Q: The target is a MaoC-like domain-containing protein, with this sequence: MIEQKVLFREEQIAAYARASGDMNPIHLDAKFAQSVGLPGLIAHGMLQMSMAAIVAAKAAGGAKRLRKLSVRFAGMVEPGDTVTFTADEVAEGKLQIKAVNQHGDVIIGKGAAEFVTGRGA

The starting binder is a nanobody, with this sequence: EVQLVESGGGLVQPGGSLRLSCAASGRTSNIFSMAWYRQAPGKGRELVAGIFLFGIIDYADSVKGRFTISRDNAKNTLYLQMNSLRPEDTAVYYCAAEVYELNPETYELTPLDEYWGQGTLVTVSS

Modelled complex:
Amino acid sequence: MIEQKVLFREEQIAAYARASGDMNPIHLDAKFAQSVGLPGLIAHGMLQMSMAAIVAAKAAGGAKRLRKLSVRFAGMVEPGDTVTFTADEVAEGKLQIKAVNQHGDVIIGKGAAEFVTGRGA
Amino acid sequence: EVQLVESGGGLVQPGGSLRLSCAASGRTSNIFSMAWYRQAPGKGRELVAGIFLFGIIDYADSVKGRFTISRDNAKNTLYLQMNSLRPEDTAVYYCAAEVYELNPETYELTPLDEYWGQGTLVTVSS
Repeated sequence: MIEQKVLFREEQIAAYARASGDMNPIHLDAKFAQSVGLPGLIAHGMLQMSMAAIVAAKAAGGAKRLRKLSVRFAGMVEPGDTVTFTADEVAEGKLQIKAVNQHGDVIIGKGAAEFVTGRGA
Repeated sequence: EVQLVESGGGLVQPGGSLRLSCAASGRTSNIFSMAWYRQAPGKGRELVAGIFLFGIIDYADSVKGRFTISRDNAKNTLYLQMNSLRPEDTAVYYCAAEVYELNPETYELTPLDEYWGQGTLVTVSS
């Protein structure tokens, strides 16, 4: 099992928005996010998927070995949250990916990755 | 379809430097990974360095600290700066690109295809 803890800061979310071009105000403006029914501003799904990829690459023994990645979000991430991403090999070349915040809330409940095993990678 | 063209190879003395370039053209918008591989005569092809999914950078242990990979997104060009070259770095260096399909609604990333350049020869010799 490979584990990585990530503190999501508002500044990092804003930097991702600029770098990715996803400037949706639900990621940048807490009042706007609340006006559309969210608890406040939230981290991008793609930012979180990138962190799942990092933990998956570690578990696979290198990023070159990753072949598939999927995540399914069960919760939202807000600035100030610390999220623990885990990758666990459940079969040869297959990873289960999960993410849980500091309160035990499930953020990613059904994540999966596949990687190339052996020297043929 | 993607085409990859390597350049920058040549003959260099041990301890010298070279900079390899790999220009990508065609349908480059869905390239998610680009990497340098090398193949010495009579040997298998091995990863040298790559920029992989979500910008994850990885180096072979044998080149860490000596080689630096970078990418110029505006030019769709991958670079390999090779310093402190050794005779064992002698090989044909190949650029590879991996194309993925991303479904942003379901957060699924699936490989589609893999492209290779024709290679550029690096010879490190006195």

How does it sit on the target?

A: Structures and binding effects here are model predictions, so experiments might show something different. Numbering runs sequentially along each chain, without an antibody scheme.

In the binder's CDR2, F54 and I56 cover a largely nonpolar helical patch formed by target M46, M49, S50, A53 and I54. Binder F52 rests against target A63 and K64, L53 against L66, and framework L47 against K64.

CDR3 follows a target strand, with backbone hydrogen bonds from binder Y107 to V71 and from binder L109 to L69. Binder Y100 hydrogen-bonds to the target's L66 backbone, and E98 forms a salt bridge with target R67.

Q: What comes of the first trial, I to F at position 56 with P to D at position 111?

A: The pair is predicted to diminish binding. In the parent sequence, I56 nestles against target A53, I54 and A63, and P111 against R67. The variant cannot be placed reliably. A phenyl ring may crowd the helical patch, but neither replacement is tested alone.

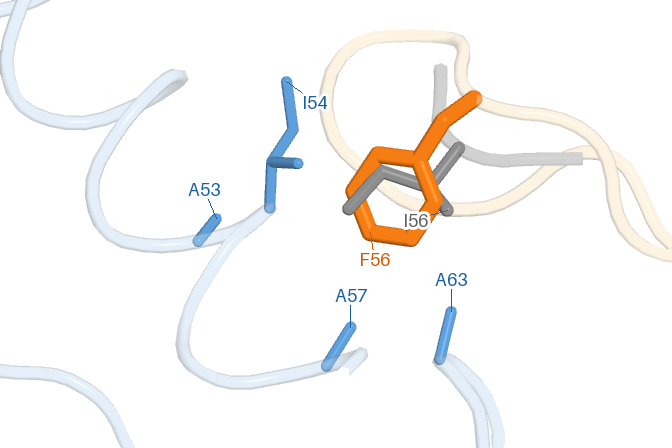
I to F at position 56 near target A53, I54, A57 and A63, with the old side chain gray, the new one orange and target residues blue. Throughout, dashed lines are the polar contacts of just the one model drawn; only those that persist from model to model count as bonds in the text.

Q: What about L to D at position 109?

A: This is computed to be strongly unfavorable. Binder L109 bonds to the backbone of target L69, whereas the variant has no dependable binding geometry. Aspartate has the same backbone groups, so the likely problem is burying a charge beside nonpolar target side chains.

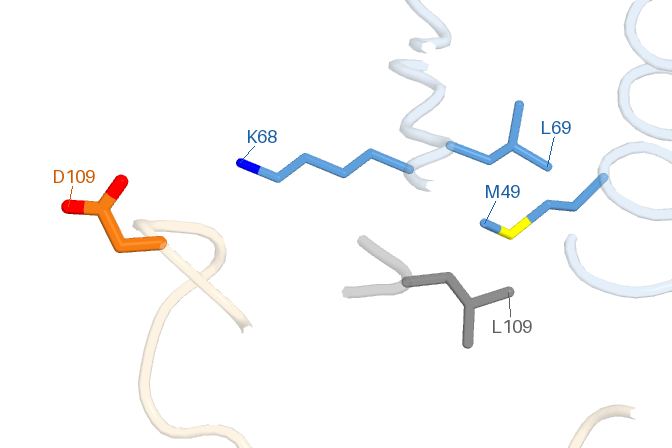
L to D at position 109, overlaid on the parent's pose, with target M49, K68 and L69.

Q: And D to Y at position 58 with L to H at position 109?

A: Together they are predicted to destabilize the complex greatly. Binder D58 only grazes target G62 and A63, while L109 pairs with the strand at L69. The variant's position is uncertain. Polar histidine may suit that strand poorly, though the tyrosine could also contribute.

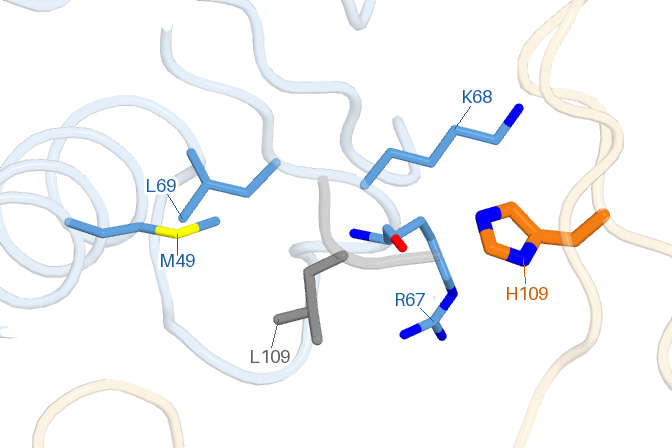
L to H at position 109, overlaid on the parent's pose, with target M49, R67, K68 and L69.

Q: How does F to L at position 52 fare alongside I to L at position 56?

A: The combination is predicted to be harmful, so the starting design remains the parent sequence. Binder F52 and I56 both lean on target A63, and no clear arrangement emerges with the leucines. Both replacements stay nonpolar, which suggests that shape matters at one or both sites.

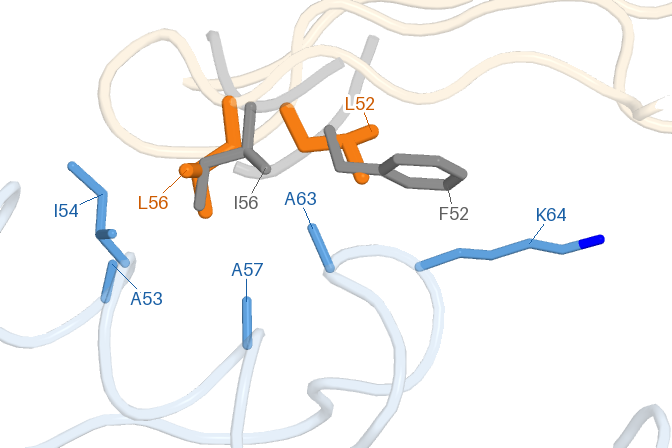
F to L at position 52 and I to L at position 56, with target A53, I54, A57, A63 and K64.

Q: What happens with Y to N at position 100 and P to K at position 111?

A: This trial is predicted to boost binding, and both replacements enter the parent sequence. Binder N100 gives up tyrosine's bond to target L66 and makes no lasting contact. K111 still lies against target R67 and adds a backbone hydrogen bond to it. Elsewhere, binder L102 gains contact with target M49, while E98 loses its salt bridge and E108 its contact with target S70.

Lysine has the backbone NH that proline lacks, which could explain the gain, but the trial does not separate the replacements.

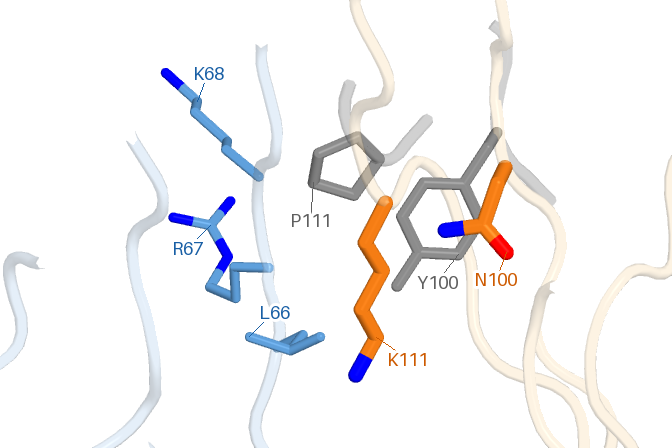
Y to N at position 100 and P to K at position 111, with target L66, R67 and K68.

Q: What does F to Q at position 52 do?

A: It is predicted to diminish binding sharply. The parent's ring lies against target A63 and K64, and with glutamine the binder has no trustworthy placement. A polar amide is probably a poor partner for alanine's methyl group and lysine's hydrocarbon stem.

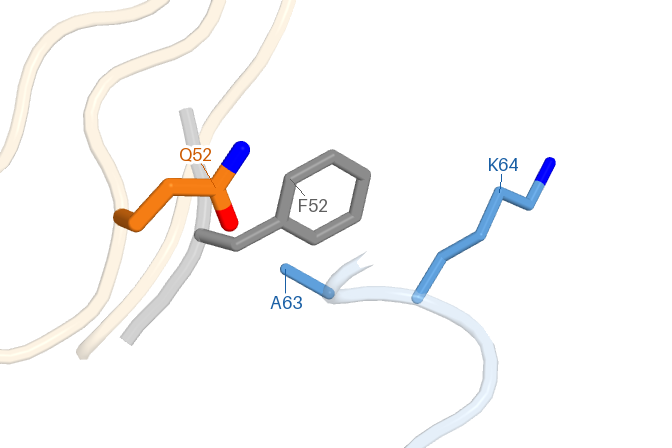
F to Q at position 52, beside target A63 and K64.

Q: And F to N at position 52?

A: This too is computed to be highly unfavorable. No reliable model shows what replaces the ring's contacts with target A63 and K64. Asparagine is polar and shorter than glutamine, so it presumably cannot cover them either.

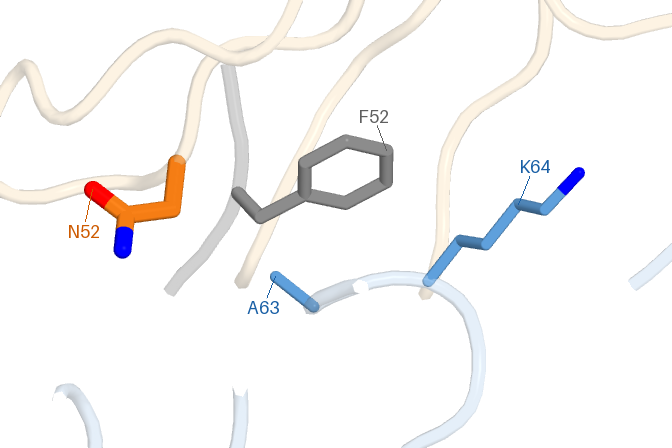
F to N at position 52, overlaid on the parent's pose, with target A63 and K64.

Q: What about L to I at position 109?

A: It is predicted to stabilize the complex greatly and joins the parent sequence. Like leucine, I109 touches target L69 and bonds to its backbone, but it also reaches target M49. Binder E108 regains target S70, while L102 loses M49 and T110 loses K68. Isoleucine branches nearer the backbone, which may both favor a strand conformation and fill this nonpolar space better.

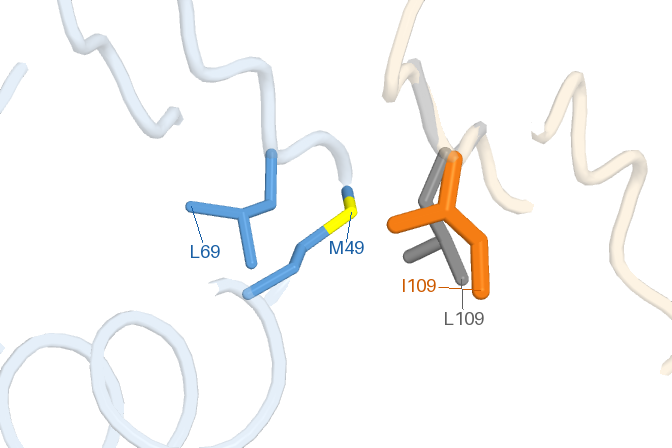
L to I at position 109, beside target M49 and L69.

Q: How does F to E at position 52 turn out?

A: The replacement is predicted to be very harmful. The parent's ring covers target A63 and K64, while the variant's docking is unresolved. Glutamate could in principle pair with K64, but as with the amides, losing nonpolar surface appears to matter more.

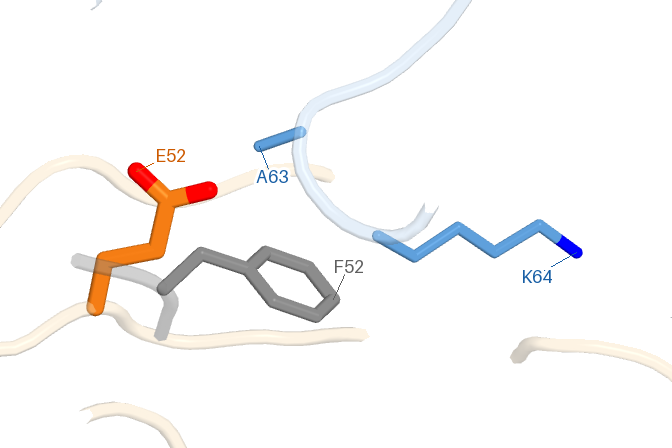
F to E at position 52, overlaid on the parent's pose, with target A63 and K64.

Q: What follows from I to F at position 56 with T to I at position 106?

A: The pair is computed to be strongly unfavorable. Binder I56 fits against target A53, I54 and A63, while T106 merely brushes V71. The variant's contacts cannot be trusted. Both trials containing F56 do poorly, which hints at crowding without isolating the cause.

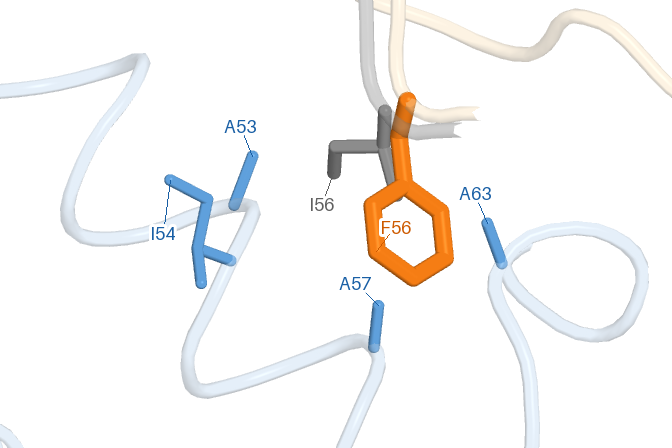
I to F at position 56, among target A53, I54, A57 and A63.

Q: And Y to R at position 107?

A: This is predicted to destabilize the complex severely. Binder Y107 lies among target G45, M46, M49, V71 and F73 while bonding to the V71 backbone. Arginine yields no convincing pose, probably because a flexible, charged chain fills this nonpolar pocket less well than a flat ring.

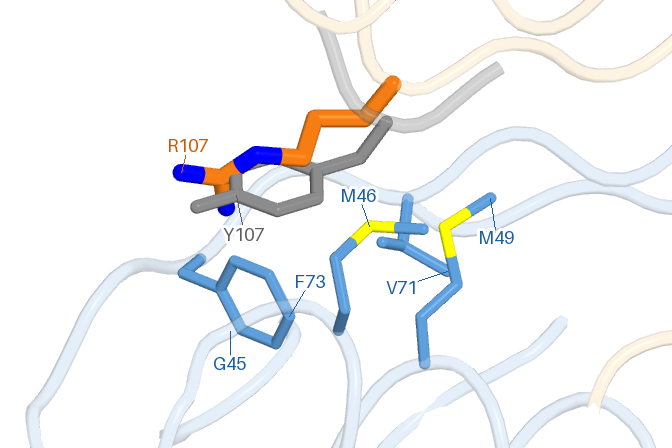
Y to R at position 107, with target G45, M46, M49, V71 and F73.

Q: What about D to V at position 58 with Y to N at position 107?

A: These are predicted to diminish binding greatly. In the current parent sequence, D58 hydrogen-bonds to the target's A63 backbone and Y107 fills its pocket, but the variant cannot be positioned with confidence. Valine's side chain cannot make that bond and asparagine lacks the ring, so either could be responsible.

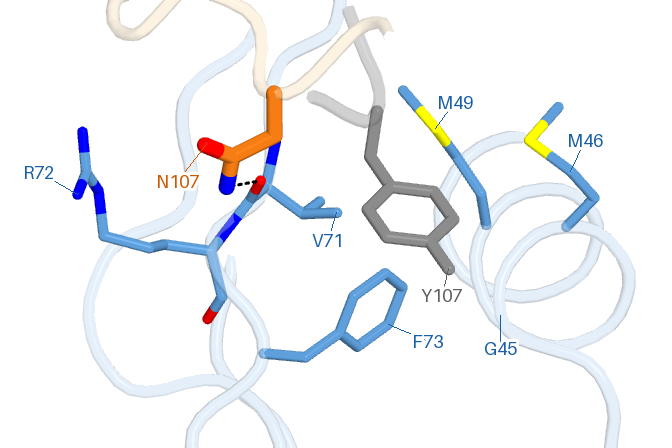
Y to N at position 107, with target G45, M46, M49, V71, R72 and F73.

Q: What is the effect of F to I at position 54?

A: It is computed to be very unfavorable. Binder F54 spans target M46, M49, S50 and A53, whereas isoleucine reaches only M49 and S50. Binder T110 recovers contact with target K68, but that apparently cannot offset the reduced coverage of the helix.

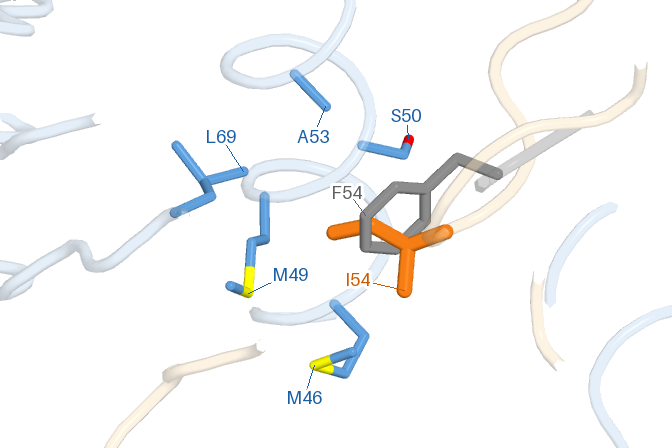
F to I at position 54, with target M46, M49, S50, A53 and L69.

Q: How does N to W at position 100 fare?

A: It is predicted to boost binding substantially and is carried into the parent sequence. Where N100 has no stable contact, W100 rests against target L66 and R67. The broad indole ring plausibly buries surface that asparagine leaves exposed.

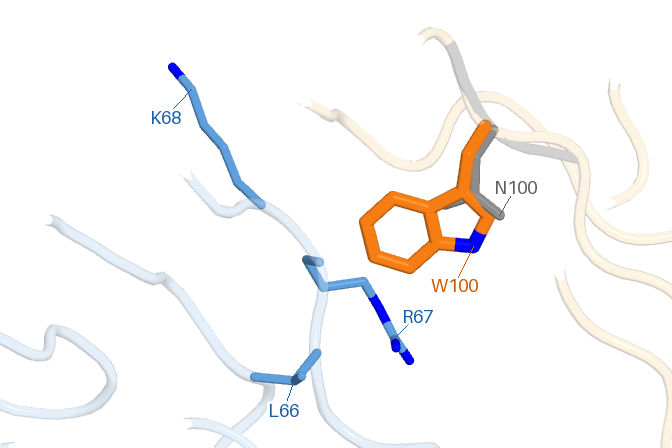
N to W at position 100, beside target L66, R67 and K68.

Q: And W to Y at position 100?

A: That is predicted to be very harmful, so W100 stays. Tyrosine trades tryptophan's packing against target L66 and R67 for a hydrogen bond to the L66 backbone. Broad contact seems to be worth more here than that bond.

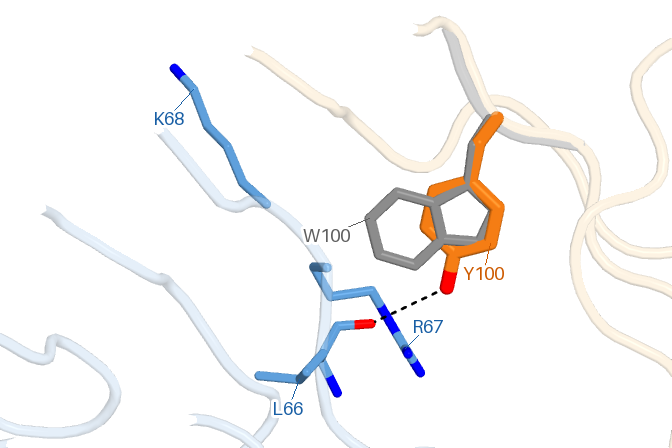
W to Y at position 100, beside target L66, R67 and K68.

Q: Which design ranks best overall?

A: The one carrying W100, I109 and K111, with this sequence: EVQLVESGGGLVQPGGSLRLSCAASGRTSNIFSMAWYRQAPGKGRELVAGIFLFGIIDYADSVKGRFTISRDNAKNTLYLQMNSLRPEDTAVYYCAAEVWELNPETYEITKLDEYWGQGTLVTVSS

It is computed to be far more favorable than the start, and its interface is predicted with confidence.

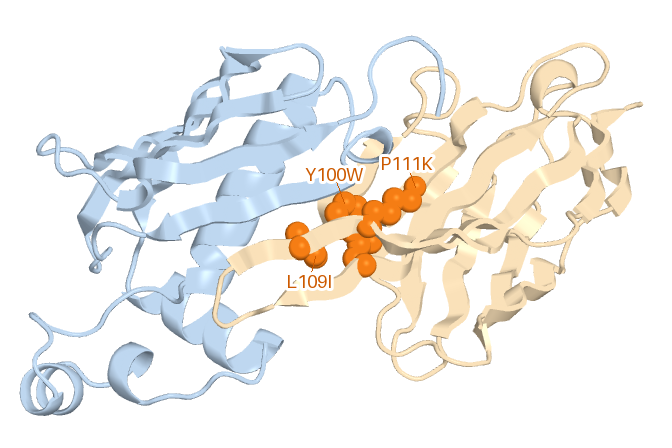
The whole final complex, with the target pale blue, the binder pale orange and side chains that differ from the start as orange spheres.

Q: What does this target want from a binder?

A: The predictions favor well-fitted nonpolar side chains alongside backbone pairing. In CDR2, that means aromatic F52 over target A63 and K64, and aromatic F54 across the helix. Branched I56 and hydrogen-bonding D58 support them, though neither is varied alone.

In CDR3, they favor Y107 in the pocket between helix and strand, I109 against target M49 and L69, and W100 over target L66 and R67. Binder positions 107, 109 and 111 pair with the strand's backbone. K111 puts a positive charge near target R67, so its backbone may matter more than its side chain.

The predictions argue against polar or charged replacements at 52, 107 and 109, giving up the ring at 54, and asparagine or tyrosine in place of tryptophan at 100.